Scientist: The target is 3-oxoacyl-ACP synthase from the Bacillus cereus group, possibly just one domain of it, and the binder is a nanobody.

Target sequence: MGINELIEEQTKIKRPILTPEEQEIIEKKIIDSYTSESEILLTYFEDGRLLTCYMTVVNMNSLKRSITCTDPYHNKIKINFKDIIHIQ

Starting nanobody: QVQLAESGGGLVQAGGSLRLSCAASGRTDDLNFLGWFRQAPGKERDFVAGIVEMFGKAYYADSVKGRFTITRDNYKNTLYLQMDSLKPEDTAVYYCKGKVPEPYTDKSYNVWGQGTLVTVSS

Where is the site?

Colleague: It spans a helical face of the target, including Glu27, Ile31, Tyr34 and Thr35, neighbouring strands carrying Val58 to Asn61, Arg65, Lys76 and Lys78, and nearby Ser62 and Phe81. Numbering runs sequentially along each chain, with no antibody scheme. Every structure and outcome here is computed, and none is measured.

Scientist: How would you tag the design with p.Asn32Ile and p.Phe33Leu in CDR1: better, worse or a tie?

Colleague: Far worse, as predicted against the start. Binder Asn32 hydrogen-bonds to target Tyr34, Asn59 and the Met60 backbone, while binder Phe33 rests against target Ile31 and Thr35. Neither replacement holds a stable contact. Isoleucine's side chain cannot hydrogen-bond and leucine lacks the broad ring, but either substitution could be responsible.

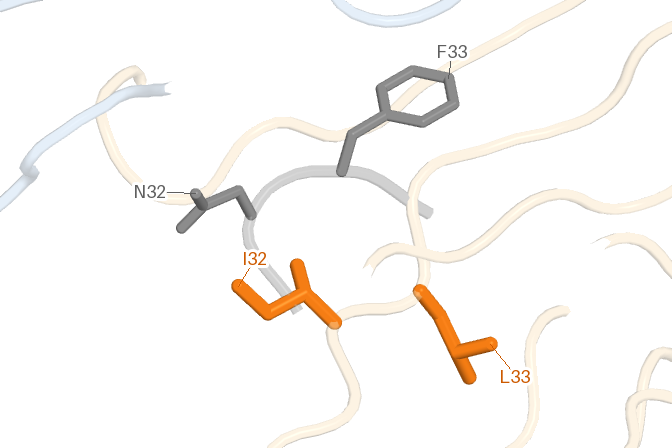
Close-up of p.Asn32Ile and p.Phe33Leu with the old binder laid onto the new pose, old side chains gray, new ones orange and target residues, wherever drawn, blue. Only one of the repeated predictions is pictured each time, with dashes for its possible hydrogen bonds; the text counts only contacts that most of the models share.

Scientist: Assume p.Asn32Lys is introduced alone. Is binding predicted to drop?

Colleague: Yes, it is predicted to drop. Lysine still lies against target Tyr34 but gives up asparagine's hydrogen bonds. A short amide both donates and accepts, which probably suits these surroundings better than a long, donor-only chain. The start remains the working design.

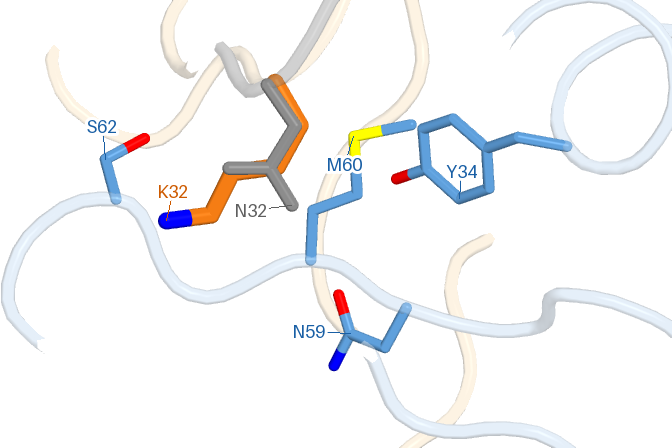
p.Asn32Lys with target Tyr34, Asn59, Met60 and Ser62.

Scientist: True or false: p.Lys107Ile in CDR3 would cost some predicted binding.

Colleague: False; it gains predicted binding. The lysine only grazes target Val58 and Asn59, whereas isoleucine nestles against target Val58 and Lys76. A branched hydrocarbon suits valine and the nonpolar stem of lysine, and removing a positive charge near target Lys76 may also help. Binder Asp106 gains hydrogen bonds to target Asn59 and Thr68 too. This becomes the working design.

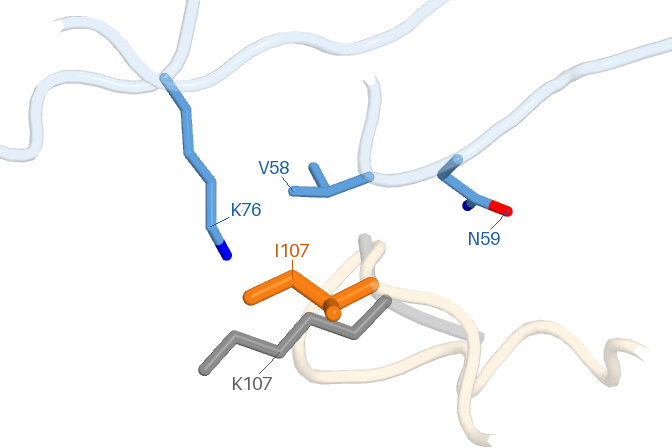
p.Lys107Ile with target Val58, Asn59 and Lys76.

Scientist: What is your best estimate for p.Met54Phe in CDR2: does it strengthen, weaken or preserve binding?

Colleague: It strengthens it, by this estimate. Methionine sits among target Met60, Ser62, Arg65 and Phe81. Phenylalanine keeps these neighbours and adds target Asn61, retaining the backbone hydrogen bond to Arg65 while losing that to Ser62. A rigid, flat ring plausibly fills the space more fully. Phe54 joins Ile107 in the working design.

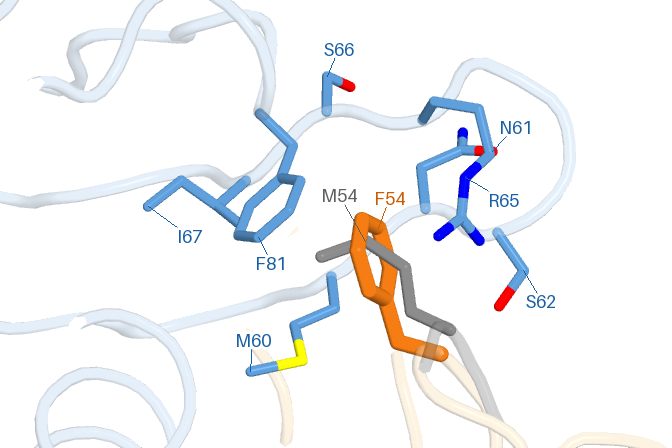
p.Met54Phe with target Met60, Asn61, Ser62, Arg65 and Phe81.

Scientist: Is the predicted effect of p.Phe33Arg on affinity enhancing, neutral or detrimental?

Colleague: Strongly detrimental, in the prediction. The CDR1 phenylalanine leans on target Thr35, and with arginine the complex has no reliable modelled arrangement, so I can't describe new contacts. A charged group may be hard to accommodate where a nonpolar ring sits. Phe33 stays.

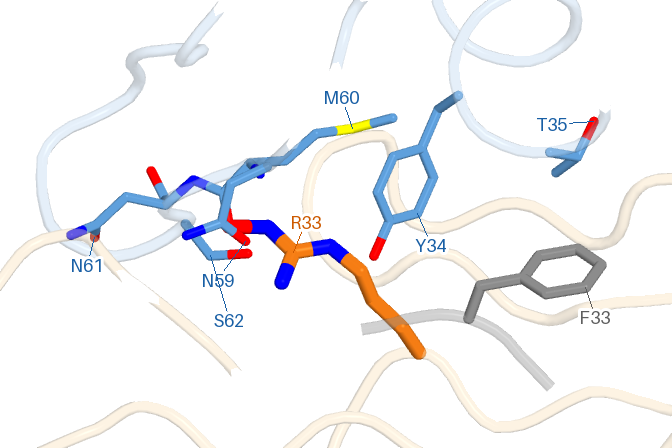
p.Phe33Arg with target Tyr34, Thr35, Asn59 and Met60.

Scientist: Better, worse or a tie for p.Asp106Glu in CDR3?

Colleague: A predicted tie. Aspartate hydrogen-bonds to target Asn59 and Thr68 and forms a salt bridge with target Lys78. The longer glutamate keeps only the salt bridge, which suggests those hydrogen bonds add little. The working design keeps Asp106.

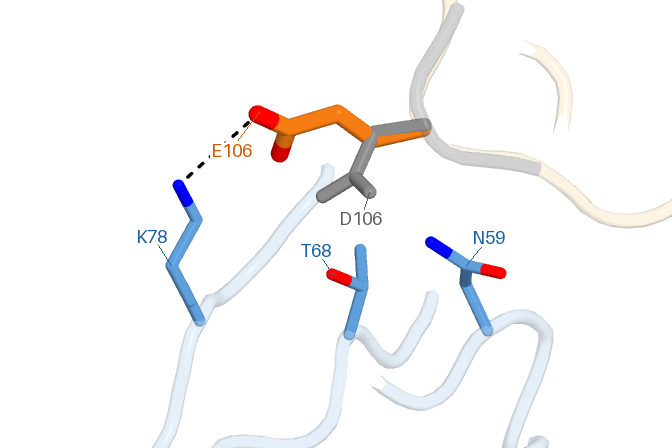
p.Asp106Glu with target Asn59, Thr68 and Lys78.

Scientist: Suppose we make p.Phe54Tyr. Does predicted binding fall?

Colleague: Yes, it is predicted to fall sharply. Tyrosine touches the same target residues as phenylalanine and hydrogen-bonds to the backbone of target Arg65 and Ser66, so the contacts don't explain the loss. Perhaps the hydroxyl crowds the space or is costly to strip of water. Phe54 stays.

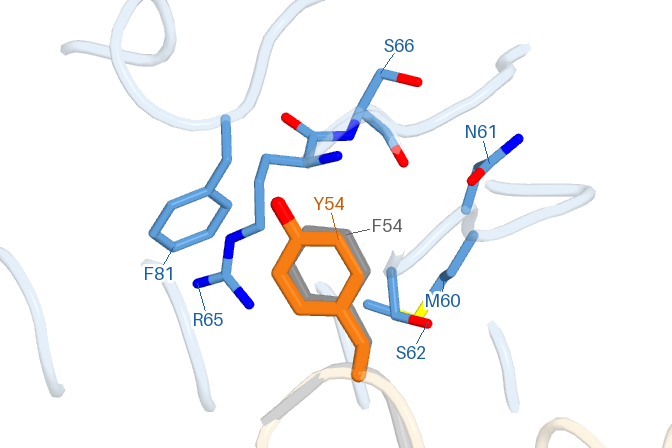
p.Phe54Tyr with target Met60, Arg65, Ser66 and Phe81.

Scientist: True or false: p.Asn32Lys together with p.Ser108Asp would reduce predicted binding.

Colleague: False; the pair gains predicted binding. In CDR3, Asp108 keeps serine's hydrogen bonds to target Tyr34 and Asn59 and its backbone pairing with target Val58, and fits more closely against Asn59. Of asparagine's contacts, binder Lys32 keeps only the bond to the target Met60 backbone.

A carboxylate is a strong hydrogen-bond acceptor and might also balance the new lysine's charge. Lys32 alone fares worse in the starting design, but Asp108 has no separate test, so the credit goes to the pair. Both enter the working design.

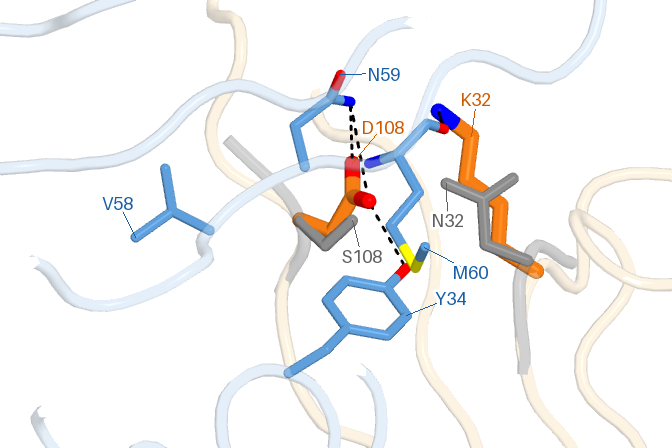
p.Asn32Lys and p.Ser108Asp with target Tyr34, Val58, Asn59 and Met60.

Scientist: Would you estimate that p.Asp106Ser strengthens, weakens or preserves binding?

Colleague: It preserves it, by this estimate. Serine loses the salt bridge to target Lys78 and only brushes target Thr68, while binder Thr105 gains a backbone hydrogen bond to target Lys76. Either that compensates or the salt bridge is worth little, as is common near water. The working design is unchanged.

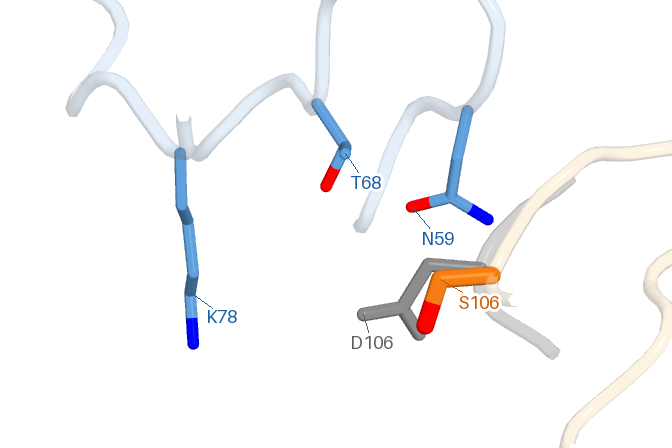
p.Asp106Ser with target Asn59, Thr68 and Lys78.

Scientist: How do you classify p.Val52Trp with p.Phe55Tyr, both in CDR2: enhancing, neutral or detrimental?

Colleague: Predicted to be severely detrimental. Tryptophan keeps valine's contact with target Ile31 and reaches target Met60. But binder Phe55 covers target Glu27, Ile31, Met60 and Phe81, and tyrosine settles against none of them. Binder Phe54 loses part of its hold as well. Added bulk may displace the loop, though I can't separate the substitutions. Neither is kept.

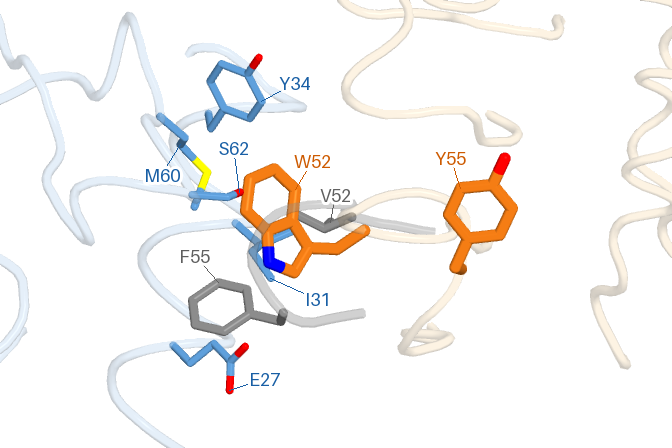
p.Val52Trp and p.Phe55Tyr, with the old binder laid onto the new pose, beside target Glu27, Ile31, Tyr34 and Met60.

Scientist: Which tag goes on p.Glu53Tyr with p.Phe55Asn: better, worse or tie?

Colleague: Much worse, the prediction says. Binder Glu53 hydrogen-bonds to target Ser62, and tyrosine finds no lasting partner. Asn55 merely skims target Glu27 and Ile31. A small amide seems a poor cover for the largely nonpolar patch under Phe55, but the lost hydrogen bond could matter too. Both are dropped.

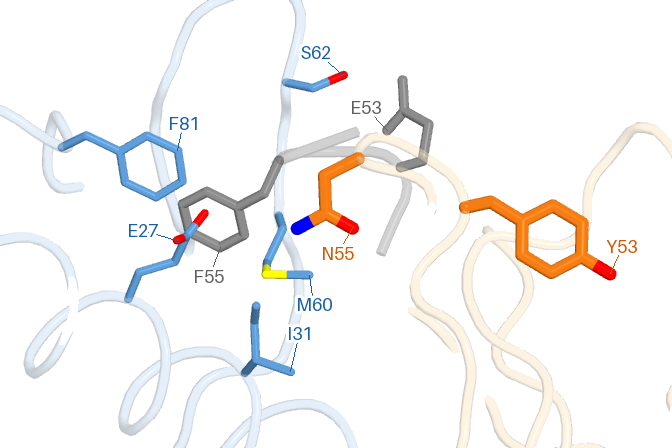
p.Glu53Tyr and p.Phe55Asn with target Glu27, Ile31, Met60, Ser62 and Phe81.

Scientist: Assume p.Phe54Val instead. Is binding predicted to drop?

Colleague: Yes, a drop is predicted. Valine still meets target Met60, Ser62 and Phe81, but loses Asn61 and Arg65, including the backbone hydrogen bond. It is nonpolar but probably too short to span the same surface. Phe54 remains.

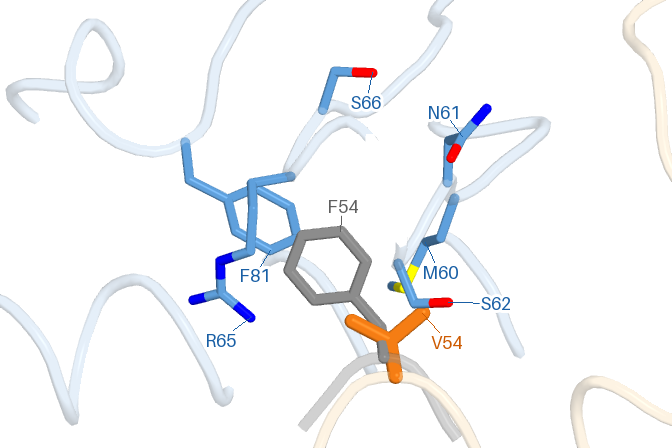
p.Phe54Val with target Met60, Asn61, Ser62, Arg65 and Phe81.

Scientist: True or false: p.Lys99Tyr in CDR3 would sacrifice some predicted binding.

Colleague: True, binding is lost in the prediction. Lysine lies along target Tyr34, hydrogen-bonds to its backbone and forms a salt bridge with target Glu37. Tyrosine keeps the Tyr34 contacts and adds target Thr35, but has no charge to offer Glu37. That may outweigh the added contact, although binder Phe55 also slips off target Met60. Lys99 stays.

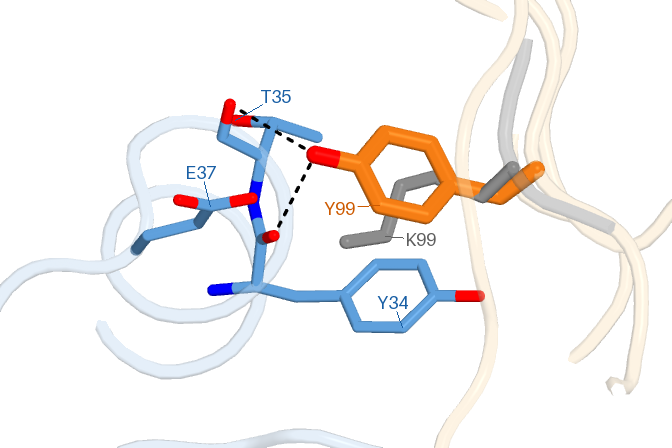
p.Lys99Tyr with target Tyr34, Thr35 and Glu37.

Scientist: Your best estimate for p.Phe54Leu: stronger, weaker or unchanged binding?

Colleague: Much weaker, by this estimate. Leucine keeps target Met60 and Arg65, with the backbone hydrogen bond, but loses Asn61, Ser62 and Phe81. Being hydrophobic seems insufficient without the right shape. The contacts don't clearly show why it fares worse than the smaller valine. The working design keeps Phe54.

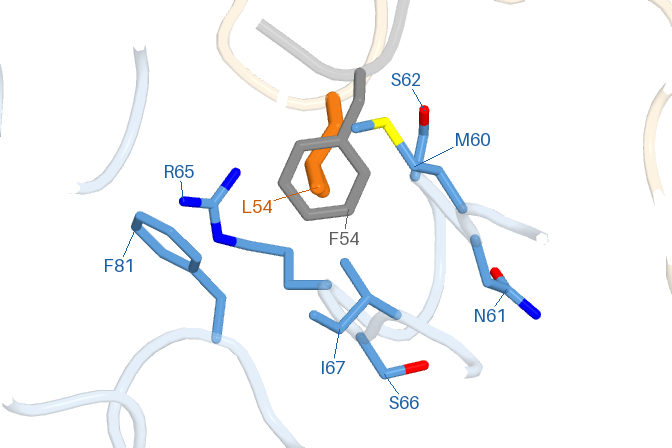
p.Phe54Leu with target Met60, Asn61, Ser62, Arg65 and Phe81.

Scientist: With Lys32 and Asp108 now present, is p.Asp106Glu enhancing, neutral or detrimental?

Colleague: Neutral again, as modelled. Glutamate retains the salt bridge to target Lys78 and leaves target Thr68, while binder Thr105 gains a backbone bond to target Lys76. Together with the serine result, this suggests a tolerant position. Asp106 stays.

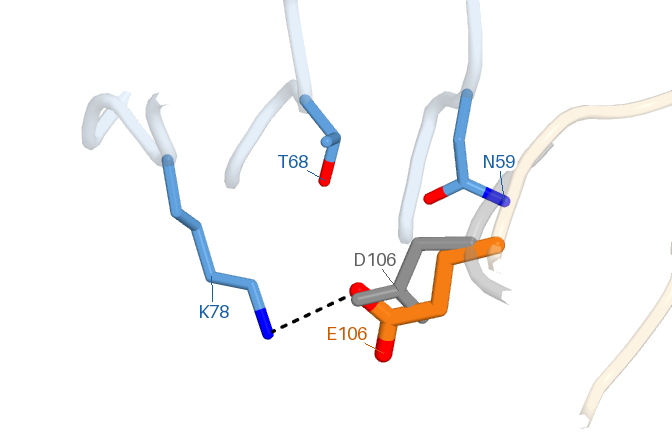
p.Asp106Glu in the updated working design, with target Asn59, Thr68 and Lys78.

Scientist: Tag p.Phe55Ile with p.Tyr59Gln in CDR2: better, worse or a tie?

Colleague: Predicted to be far worse. Of the patch under binder Phe55, isoleucine reaches only target Ile31. Binder Tyr59 hydrogen-bonds to target Glu27 and rests on Ile31, whereas glutamine loses the bond and hardly reaches Ile31. Removing both rings probably leaves this helix poorly covered, though their shares are unknown. Neither substitution is adopted.

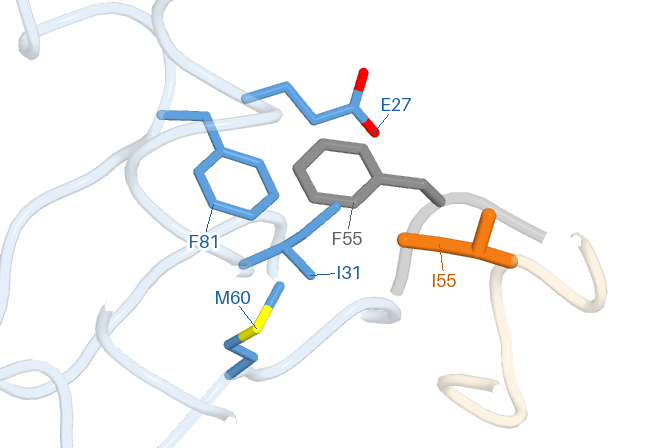
p.Phe55Ile with target Glu27, Ile31, Met60 and Phe81.

Scientist: Suppose p.Lys57Arg and p.Thr105Tyr go in together. Is binding predicted to drop?

Colleague: No, it is predicted to stay level. In CDR2, arginine keeps lysine's salt bridge to target Glu27, as expected for a like-charged replacement. In CDR3, tyrosine only grazes target Lys76, just as threonine does, so its ring finds little to do. The working design stands.

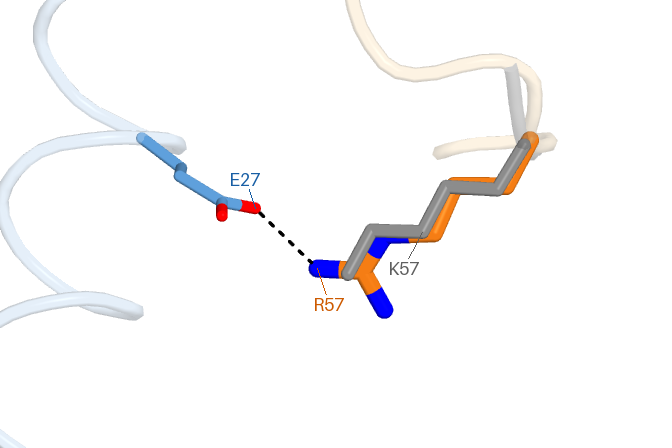
p.Lys57Arg with target Glu27.

Scientist: True or false: p.Phe54Thr would cost predicted binding.

Colleague: True, and the predicted loss is large. Of phenylalanine's neighbours, threonine keeps only target Ser62. Binder Glu53 and Tyr59 also lose their hydrogen bonds to target Ser62 and Glu27, respectively. A short, polar side chain probably leaves target Met60 and Phe81 poorly covered and unsettles the loop. Phe54 stays.

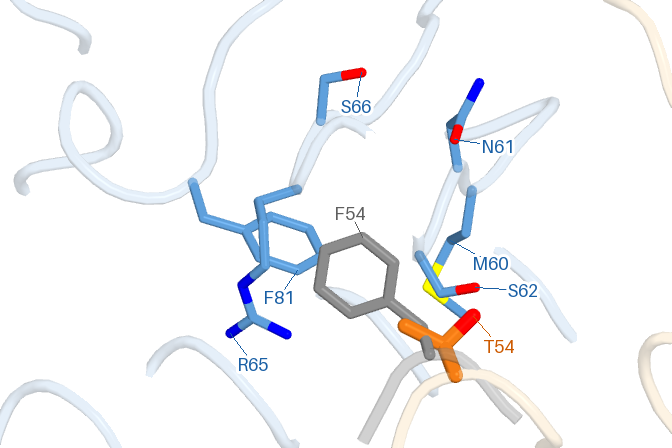
p.Phe54Thr with target Met60, Asn61, Ser62, Arg65 and Phe81.

Scientist: Which design is best overall?

Colleague: The one carrying p.Asn32Lys, p.Met54Phe, p.Lys107Ile and p.Ser108Asp. It is predicted to be far better than the start, with a confidently modelled interface.

Final nanobody: QVQLAESGGGLVQAGGSLRLSCAASGRTDDLKFLGWFRQAPGKERDFVAGIVEFFGKAYYADSVKGRFTITRDNYKNTLYLQMDSLKPEDTAVYYCKGKVPEPYTDIDYNVWGQGTLVTVSS

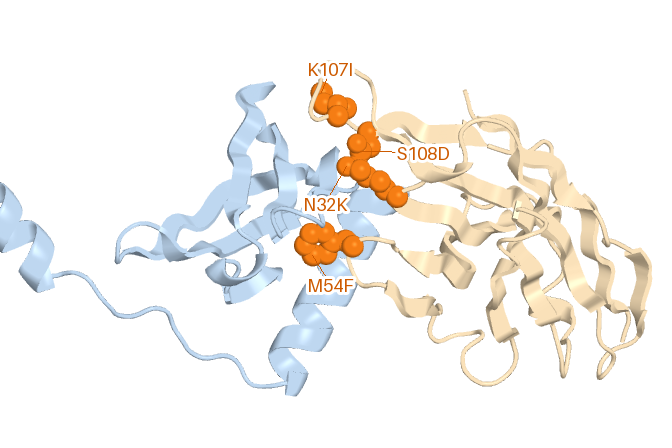
The whole final complex, with the target pale blue, the binder pale orange and side chains that differ from the start as orange spheres.

Scientist: So what does this target want from a binder?

Colleague: The predictions favor phenylalanine at binder position 54, among target Met60, Arg65 and Phe81. Methionine does less well there, and tyrosine, leucine, valine and threonine are all to be avoided. They also favor keeping binder Phe55 and Tyr59 over target Glu27 and Ile31, although that evidence comes from paired substitutions, and Phe33 against target Thr35, where arginine fares very badly.

In CDR3, they favor nonpolar isoleucine at 107 against target Val58 and Lys76, and lysine at 99 near target Glu37. Binder Asp108, bonded to target Tyr34 and Asn59, is favored together with Lys32, which is unfavorable alone in the starting design.

There is more freedom at binder position 106, which accepts aspartate, glutamate or serine, and Arg57 with Tyr105 is tolerated. Above all, the predictions favor keeping the aromatic rings of CDR1 and CDR2 fitted to the target, without shrinking them or making them more polar.